Reviewing a nanobody against a leucine rich repeat variant from Bifidobacterium adolescentis

The target is a leucine rich repeat variant from Bifidobacterium adolescentis, possibly one domain of the full protein: MDWFTQVEALRRGGMPLADAVYSKERLVRAEAARHPDLTPRQERVLSRDPEPLVRALIAMRPGLDPDLADALSYDPDAHVLRAVAARLDLTDGQRARLARSEDAVVQSLIGRADAAAWLDGLPFAPEPAEGRKGLFR
The binder is a nanobody, numbered straight along the chain shown, and its starting sequence is: DVQLQESGGGLVQAGGSLRLSCAASGSVLLNGITGWWRQAPGKEREFVARIIFGFYTELADSVKGRFTISIDSAENTLALQMNRLKPEDTAVYYCFAFLAGSYWGQGTQVTVSS

The two are predicted to dock like this:
């Protein structure tokens, strides 16, 4: 079964979330990372996913375990660091660590308090919304 | 259901630049997978660049460092900035989207003269 069919099934409730979390298809795991019913254990699993897309989506979650947010602030991937940098709950240590990044978007986000607010409250369901513009302006 | 409208193709000398645009809904751009594929004469369609969930970008190795993909949220467009164009980049470029299904634009011709 290809990733497209699995993502469709997950969105319709026809695929168990646990199966999506451990799918061999990175885009299925990415869809799981956006899922509102993800448990704290599943968040931890996906925060260590080999795919940066998946880890970045975890970093965007409201109410993420502070230990996971801190671990993701060390991530080697620019997209993950951008997702962390946009959080409203950055610690001084995380901000100092992110300041070492060569990524221009990361630097812009940590230098602007209003930019961090752009990700606050963003939905993880597939409904349309005024988007996550702060990550890719 | 989802309509994609490409623009920006044309003829350019090698080393030049072009910017392709694809009009799409904001929902598609932020909640789907959108991008560009291309097809040169006599070849199969190949991946060029995509944005996943409005933020995560991937580019084919052959265009890394030369092409940039972005979203203009004010105009609800997906853009492909193509710099340092080579004759090998000559192709029809197709806008692509996935949200509940796969959708393709009609294509726009890019011709790079040597």
Every structure and every outcome below is computed; none of the changes in binding has been measured.

The first candidate carries two swaps, L30H and F55W, and is predicted to weaken binding greatly, so the starting design remains the parent. In the parent, L30 in CDR1 has no lasting contact with the target. F55 in CDR2 is far busier: its ring lies against the target's L53, A56, L57, M60, H79 and F136. With both swaps in place the model no longer settles on a trustworthy arrangement, so the new contacts of H30 and W55 can't be read. W is larger than F, and a likely reason for the drop is that it doesn't fit the space F55 fills, though L30H came along and can't be cleared.

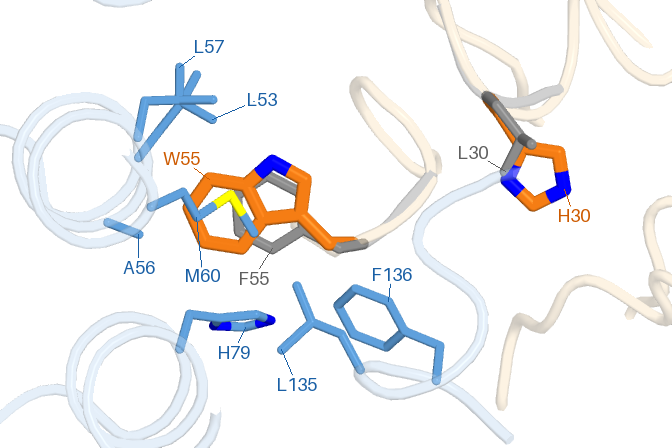
F55W and L30H laid onto the parent's pose, near the target's L53, A56, L57, M60, H79, L135 and F136, with the old side chains gray, the new ones orange and the target's residues blue. Each close-up shows one of several predicted models, with close polar atoms joined by dashes; the discussion ignores those that don't recur across predictions.

The next candidate combines F98S and S102Q, both in CDR3, and is predicted to bind about as well as the parent, which stays in place. F98 sits against W3 and F4 on the target's first helix. S98, small and polar, keeps only a faint touch on those two residues. S102 had no lasting contact, whereas Q102 now rests on the target's F4. The new contact at 102 may make up for what is lost at 98, but the two swaps were not tried apart.

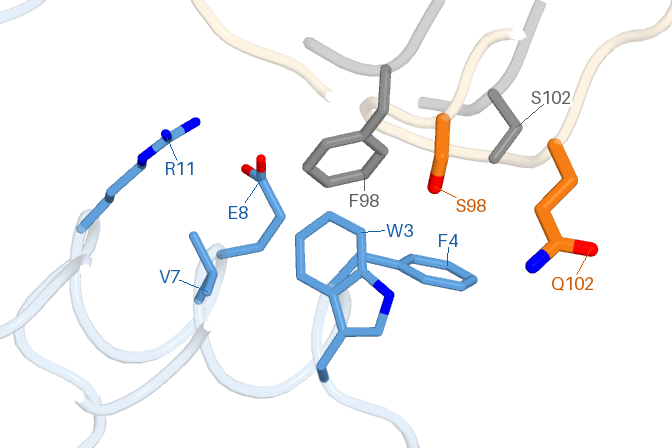
F98S and S102Q beside the target's W3, F4, V7, E8 and R11.

Three neighboring CDR3 swaps follow, F98Y, L99F and A100R, and together they are predicted to strengthen binding. This candidate becomes the parent. Y98 keeps the contact that F98 had with the target's W3 and F4. L99 only grazed the target's R11, while F99 lies against F4. A100 hardly reached the target's E8, while R100 touches both F4 and E8 and forms a salt bridge with E8. Elsewhere, the binder's F55 gains contact with the target's L122. Added aromatic surface and a positive charge facing an acid plausibly both help, but nothing here shows which swap matters most.

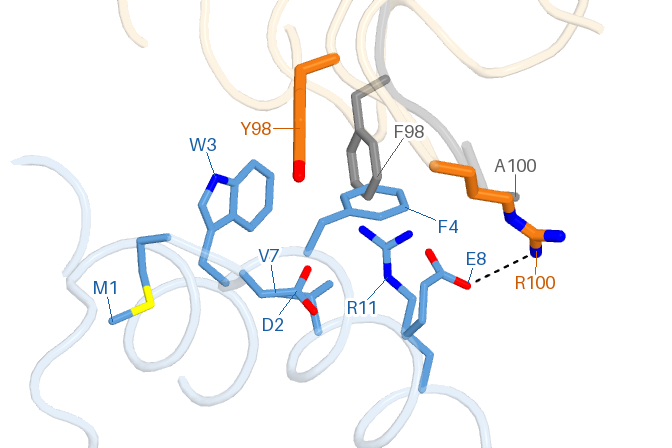
F98Y and A100R beside the target's M1, D2, W3, F4, V7, E8 and R11.

In CDR2, a candidate with Y56F and T57L is predicted to leave binding roughly unchanged, and the parent is kept. F56 holds the same three target residues as Y56 did: P52, L53 and H79. T57 bonds to the target's H79 twice, once through its own backbone and once through its side chain. L57 keeps the backbone hydrogen bond and loses the other, since its side chain is purely hydrocarbon. The side-chain bond therefore seems to add little, unless Y56F quietly offsets its loss.

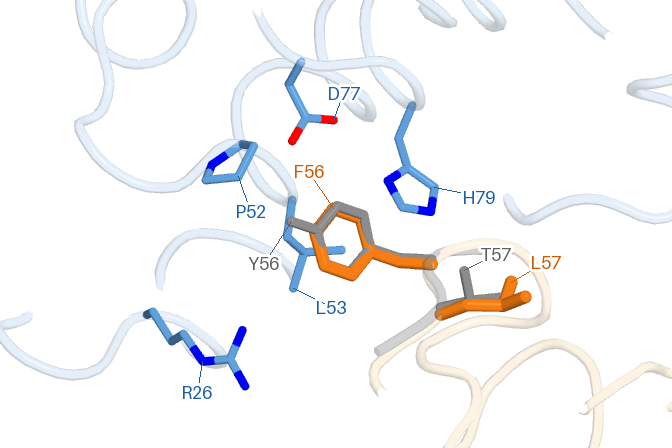
Y56F and T57L beside the target's R26, P52, L53, D77 and H79.

The next candidate pairs F53E in CDR2 with R100Y in CDR3. It is predicted to diminish binding severely, and the parent stands. F53 lies against the target's A30, R34 and L57, while R100 touches F4 and holds its salt bridge with E8. The model offers no dependable placement for E53 or Y100, so their contacts remain unknown. E puts a negative charge where an aromatic ring had met the nonpolar A30 and L57, and Y gives up the positive charge facing E8. Either change could be costly, and the pair can't be separated.

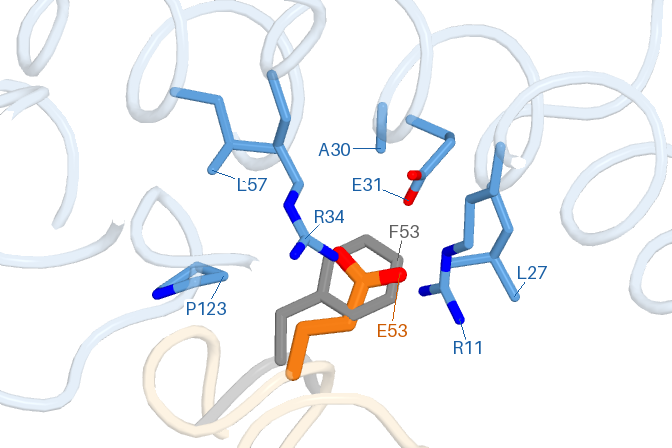
F53E laid onto the parent's pose, near the target's R11, L27, A30, E31, R34, L57 and P123.

Back in CDR3, Y98H and F99W are tried together, and the candidate is predicted to bind about as tightly as the parent, which is retained. H98 stays against the target's W3 and F4, just as Y98 did. W99 moves its contact from the target's F4 to R11. Both positions keep an aromatic side chain, which may be why the exchange costs so little.

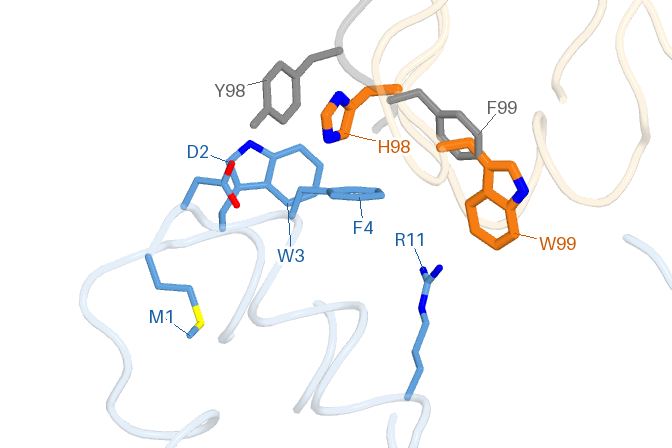
Y98H and F99W beside the target's M1, D2, W3, F4 and R11.

A candidate with Y56R in CDR2 and R100T in CDR3 is predicted to weaken binding by a wide margin, and the parent is unchanged. Y56 sits against the target's P52, L53 and H79, and R100 bridges to E8 while touching F4. Neither new residue is placed reliably by the model. R brings a full charge to a spot where an aromatic ring had met P52 and L53, and T has no charge to offer E8. Both are reasonable suspects, but their shares of the loss are unknown.

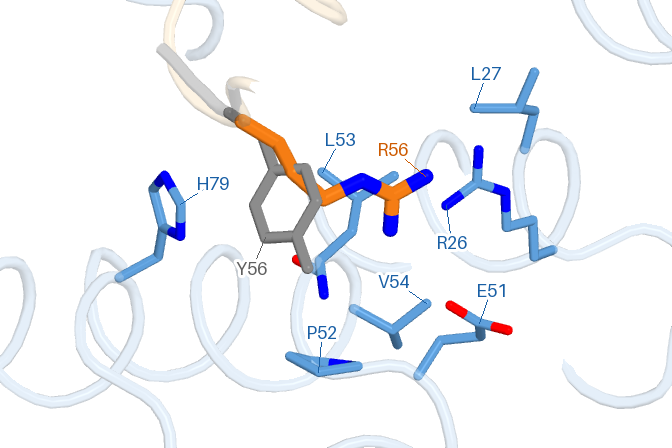
Y56R laid onto the parent's pose, near the target's R26, L27, E51, P52, L53, V54 and H79.

Two adjacent CDR2 residues change in the following candidate, F55I and Y56P, and it is predicted to bind much more weakly. The parent remains. F55 touches the target's L53, A56, L57, M60 and L122, and Y56 covers P52, L53 and H79. After the swaps the model has no firm position for either residue. I and P are both nonpolar, so lost greasiness alone is a poor explanation. What they lack is an aromatic ring, and that is the more likely problem, though this pair can't say at which position it matters more.

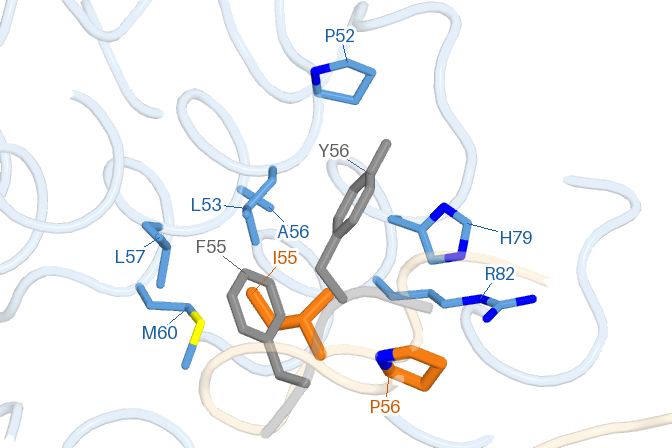
F55I and Y56P beside the target's P52, L53, A56, L57, M60, H79 and R82.

The next candidate joins L30R in CDR1 to Y56F in CDR2 and is predicted to strengthen binding, so it becomes the parent. L30 had been resting on the target's G121, while R30 only brushes L122. F56 again holds P52, L53 and H79 as Y56 did, and the binder's F53 loses its contact with the target's A30. On contacts alone this looks like a small loss, so they don't explain the predicted gain, and the credit can't be divided between the swaps.

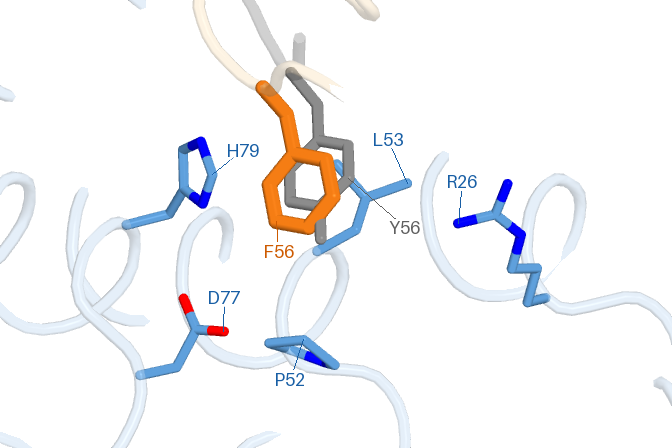
Y56F beside the target's R26, P52, L53, D77 and H79.

Three swaps come next: R30L and F56Y, which restore earlier residues, and R100A. Together they are predicted to weaken binding, and the parent holds. L30 makes only slight contact with the target's R34, and Y56 keeps P52, L53 and H79. In this parent R100 is modelled only lightly against the target's E8, and A100 is no closer. The binder's N31 gains a hydrogen bond from its backbone to the target's R11, and F53 recovers A30, yet neither gain rescues the prediction. Losing R100's positive charge near E8 is one plausible cost, but the other two swaps may share in it.

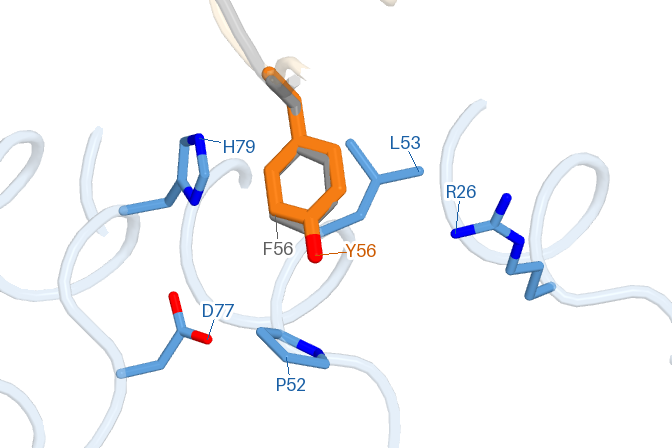
F56Y beside the target's R26, P52, L53, D77 and H79.

A candidate with F56L in CDR2 and Y98F in CDR3 is predicted to bind far more weakly, so the parent is kept. F56 covers the target's P52, L53 and H79. Y98 does several jobs in this parent: it lies against W3 and F4, and its side chain hydrogen bonds to the backbone of F4 and to E8. The model can't place L56 or F98 with any assurance. F has no hydroxyl, so it can't make those two hydrogen bonds, and L has no ring to replace that of F56. Which loss weighs more is open.

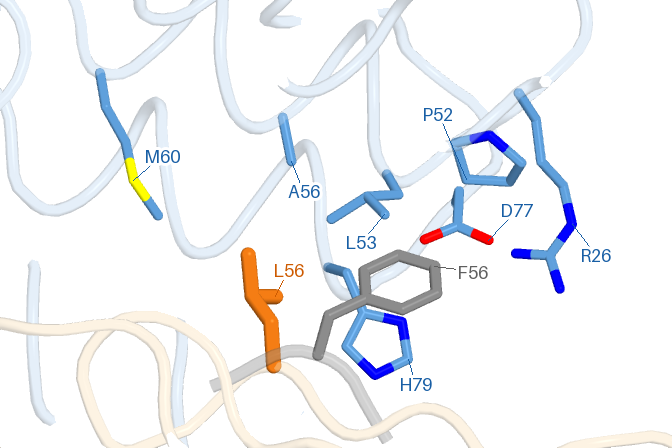
F56L beside the target's R26, P52, L53, A56, M60, D77 and H79.

With N31Y in CDR1 and R100Y in CDR3, the next candidate is predicted to bind more weakly, and the parent is retained. N31 has only light contact with the target's R11, R34, G121, L122 and P123, whereas Y31 settles against P123. Y100 gains fuller contact with E8 and R11 than R100 had, and the binder's R30 now hydrogen bonds to the backbone of the target's G121. More contact, then, does not bring a better prediction. One possible reason is that Y lacks the positive charge R100 holds near E8, though N31Y may also be to blame.

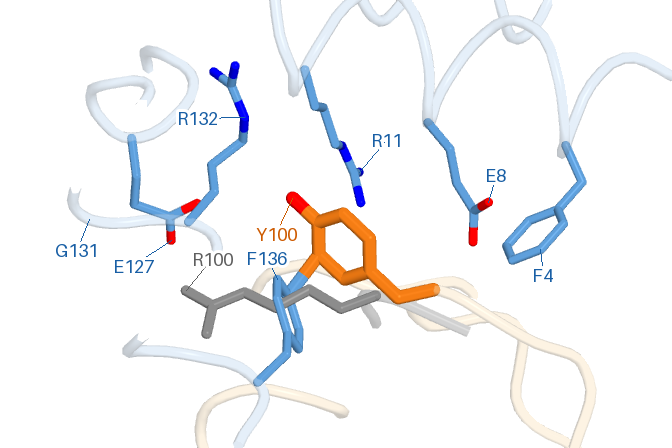
R100Y beside the target's F4, E8, R11, E127, G131, R132 and F136.

Two CDR3 swaps, Y98G and R100K, make up the following candidate. It is predicted to diminish binding, and the parent stays. G98 has no lasting contact with the target, so everything Y98 did with W3, F4 and E8 is gone. K100 lies against F4, where R100 had only skimmed E8. The binder's N31 gains a backbone hydrogen bond to the target's R11, and F53 regains A30. Since K keeps a positive charge, the missing side chain at 98 is the likelier cause, but R100K was not tested alone.

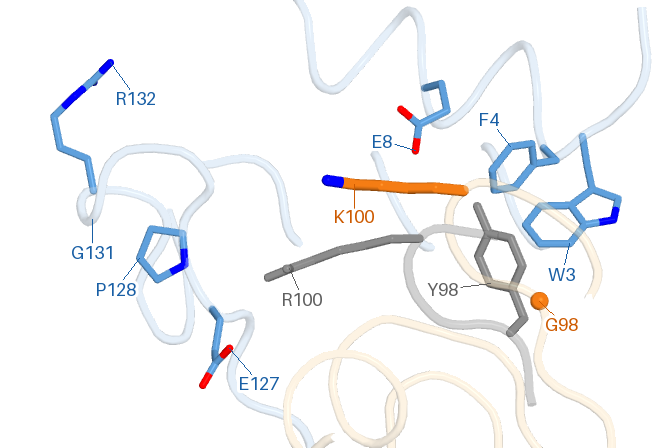
R100K and Y98G beside the target's W3, F4, E8, E127, P128, G131 and R132.

A candidate carrying N31S in CDR1 and R100P in CDR3 is predicted to weaken binding, leaving the parent as it was. S31 is smaller than N31 and keeps only a trace of contact, with the target's P123. P100 has no lasting contact, where R100 had at least stayed near E8. P carries no charge to set against that acid, which may account for some of the loss; the rest could come from position 31.

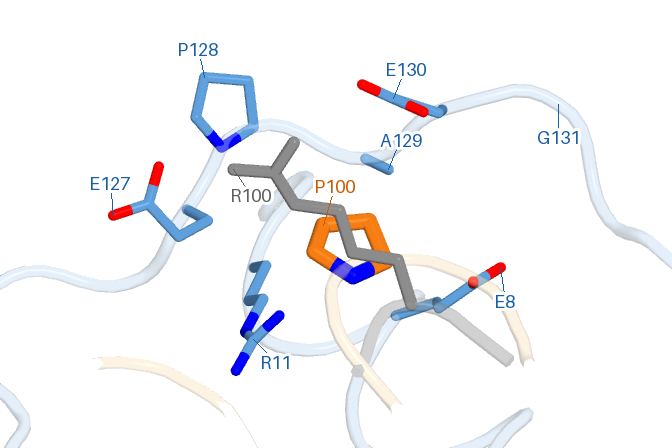
R100P beside the target's E8, R11, E127, P128, A129, E130 and G131.

The next candidate changes all three CDRs at once, with N31S, F55A and Y98N, and is predicted to weaken binding drastically. The parent is not replaced. N31 contributes only light contacts, but F55 fills in against the target's L53, A56, L57 and M60, and Y98 has its contacts with W3 and F4 plus two side-chain hydrogen bonds. None of the three new residues has a dependable modelled position. A is much smaller than F, and N has no aromatic ring, so two anchors are probably reduced together. How much each contributes can't be told.

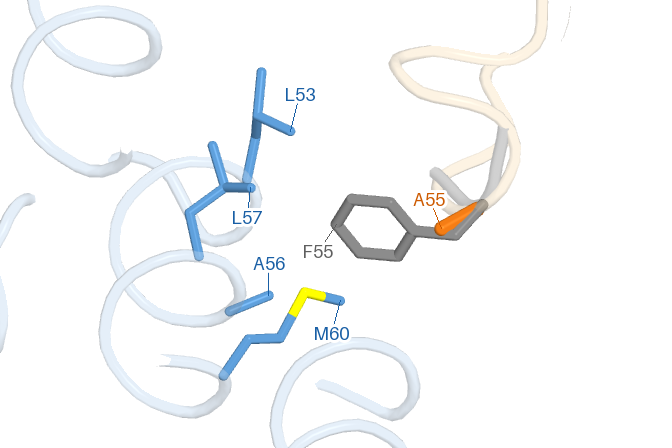
F55A laid onto the parent's pose, near the target's L53, A56, L57 and M60.

Y98N returns in another candidate, this time with R100D, and the pair is predicted to weaken binding greatly. The parent carries on. Y98 loses its ring and R100 has its charge reversed. The model commits to no position for N98 or D100. A negative D close to the target's negative E8 would be expected to repel it, and that may add to the loss of the aromatic side chain at 98.

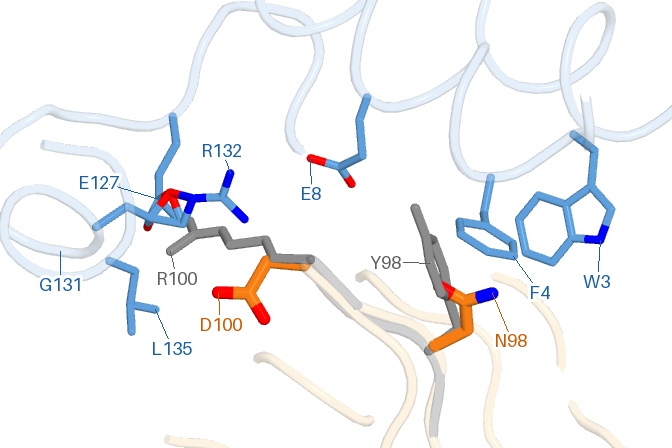
Y98N and R100D laid onto the parent's pose, near the target's W3, F4, E8, E127, G131, R132 and L135.

A candidate with N31Q in CDR1 and S102E in CDR3 is predicted to bind more tightly, and it takes over as the parent. Q31 makes only light contact with the target's R11 and G121, fewer residues than N31 reached. E102, like S102 before it, has no lasting contact. The contacts therefore don't explain the gain, and it can't be assigned to either swap.

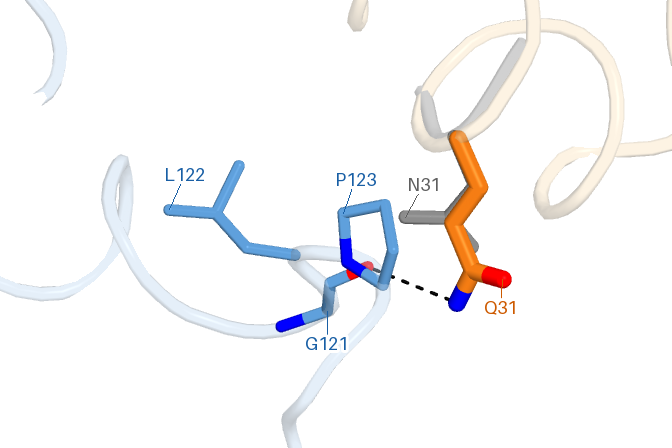
N31Q beside the target's G121, L122 and P123.

That last parent is the best design overall, and it is predicted to bind far more tightly than the starting one. It differs by L30R, N31Q, Y56F, F98Y, L99F, A100R and S102E: DVQLQESGGGLVQAGGSLRLSCAASGSVLRQGITGWWRQAPGKEREFVARIIFGFFTELADSVKGRFTISIDSAENTLALQMNRLKPEDTAVYYCFAYFRGEYWGQGTQVTVSS

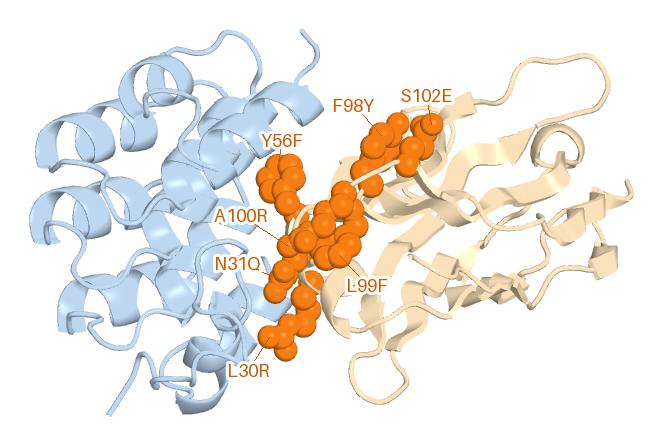
The whole final complex, with the target pale blue, the binder pale orange, and the side chains that differ from the start shown as orange spheres.

What this target seems to want is an aromatic, mostly nonpolar CDR2 with a supporting CDR3. The predictions favor keeping F55 against the target's L53, A56, L57 and M60. W, I and A there all came with large predicted losses, though always beside other swaps. At 56 they favor an aromatic residue, F or Y, over the target's P52, L53 and H79; R, P and L each appeared in candidates that fell sharply. F53, against R34 and L57, is best left aromatic, with the caution that only E was tried, and in company. At 57, the backbone hydrogen bond to H79 survives a change of side chain.

In CDR3, the predictions favor an aromatic residue at 98 to meet the target's W3, with Y the choice in the best design. H was tolerated, while G and N appeared only in weakened candidates. The rule isn't strict: S passed without loss in the starting background, and F fell sharply when paired with F56L. F or W serves at 99. At 100 they favor R, near the target's E8. Replacements by A, T, Y, K, P and D all sat in weakened candidates, and D also sets like charges against each other, but every one had a partner swap.

At the edges, R30, Q31 and E102 belong to the best design for reasons its contacts only partly show. R30 is modelled with a side-chain hydrogen bond to the backbone of the target's D120, whereas Q31 and E102 have little to show. The binder's E58 forms a salt bridge with the target's R26, and I33 and I52 add nonpolar contact with W3, L27 and L53. None of these three was varied, so keeping them is the cautious choice. R50 lies close to R26 with the same charge, an untested spot that may repay attention. Above all, the predictions warn against putting charge or small side chains in place of the CDR2 aromatics, and against judging a swap by its number of contacts alone.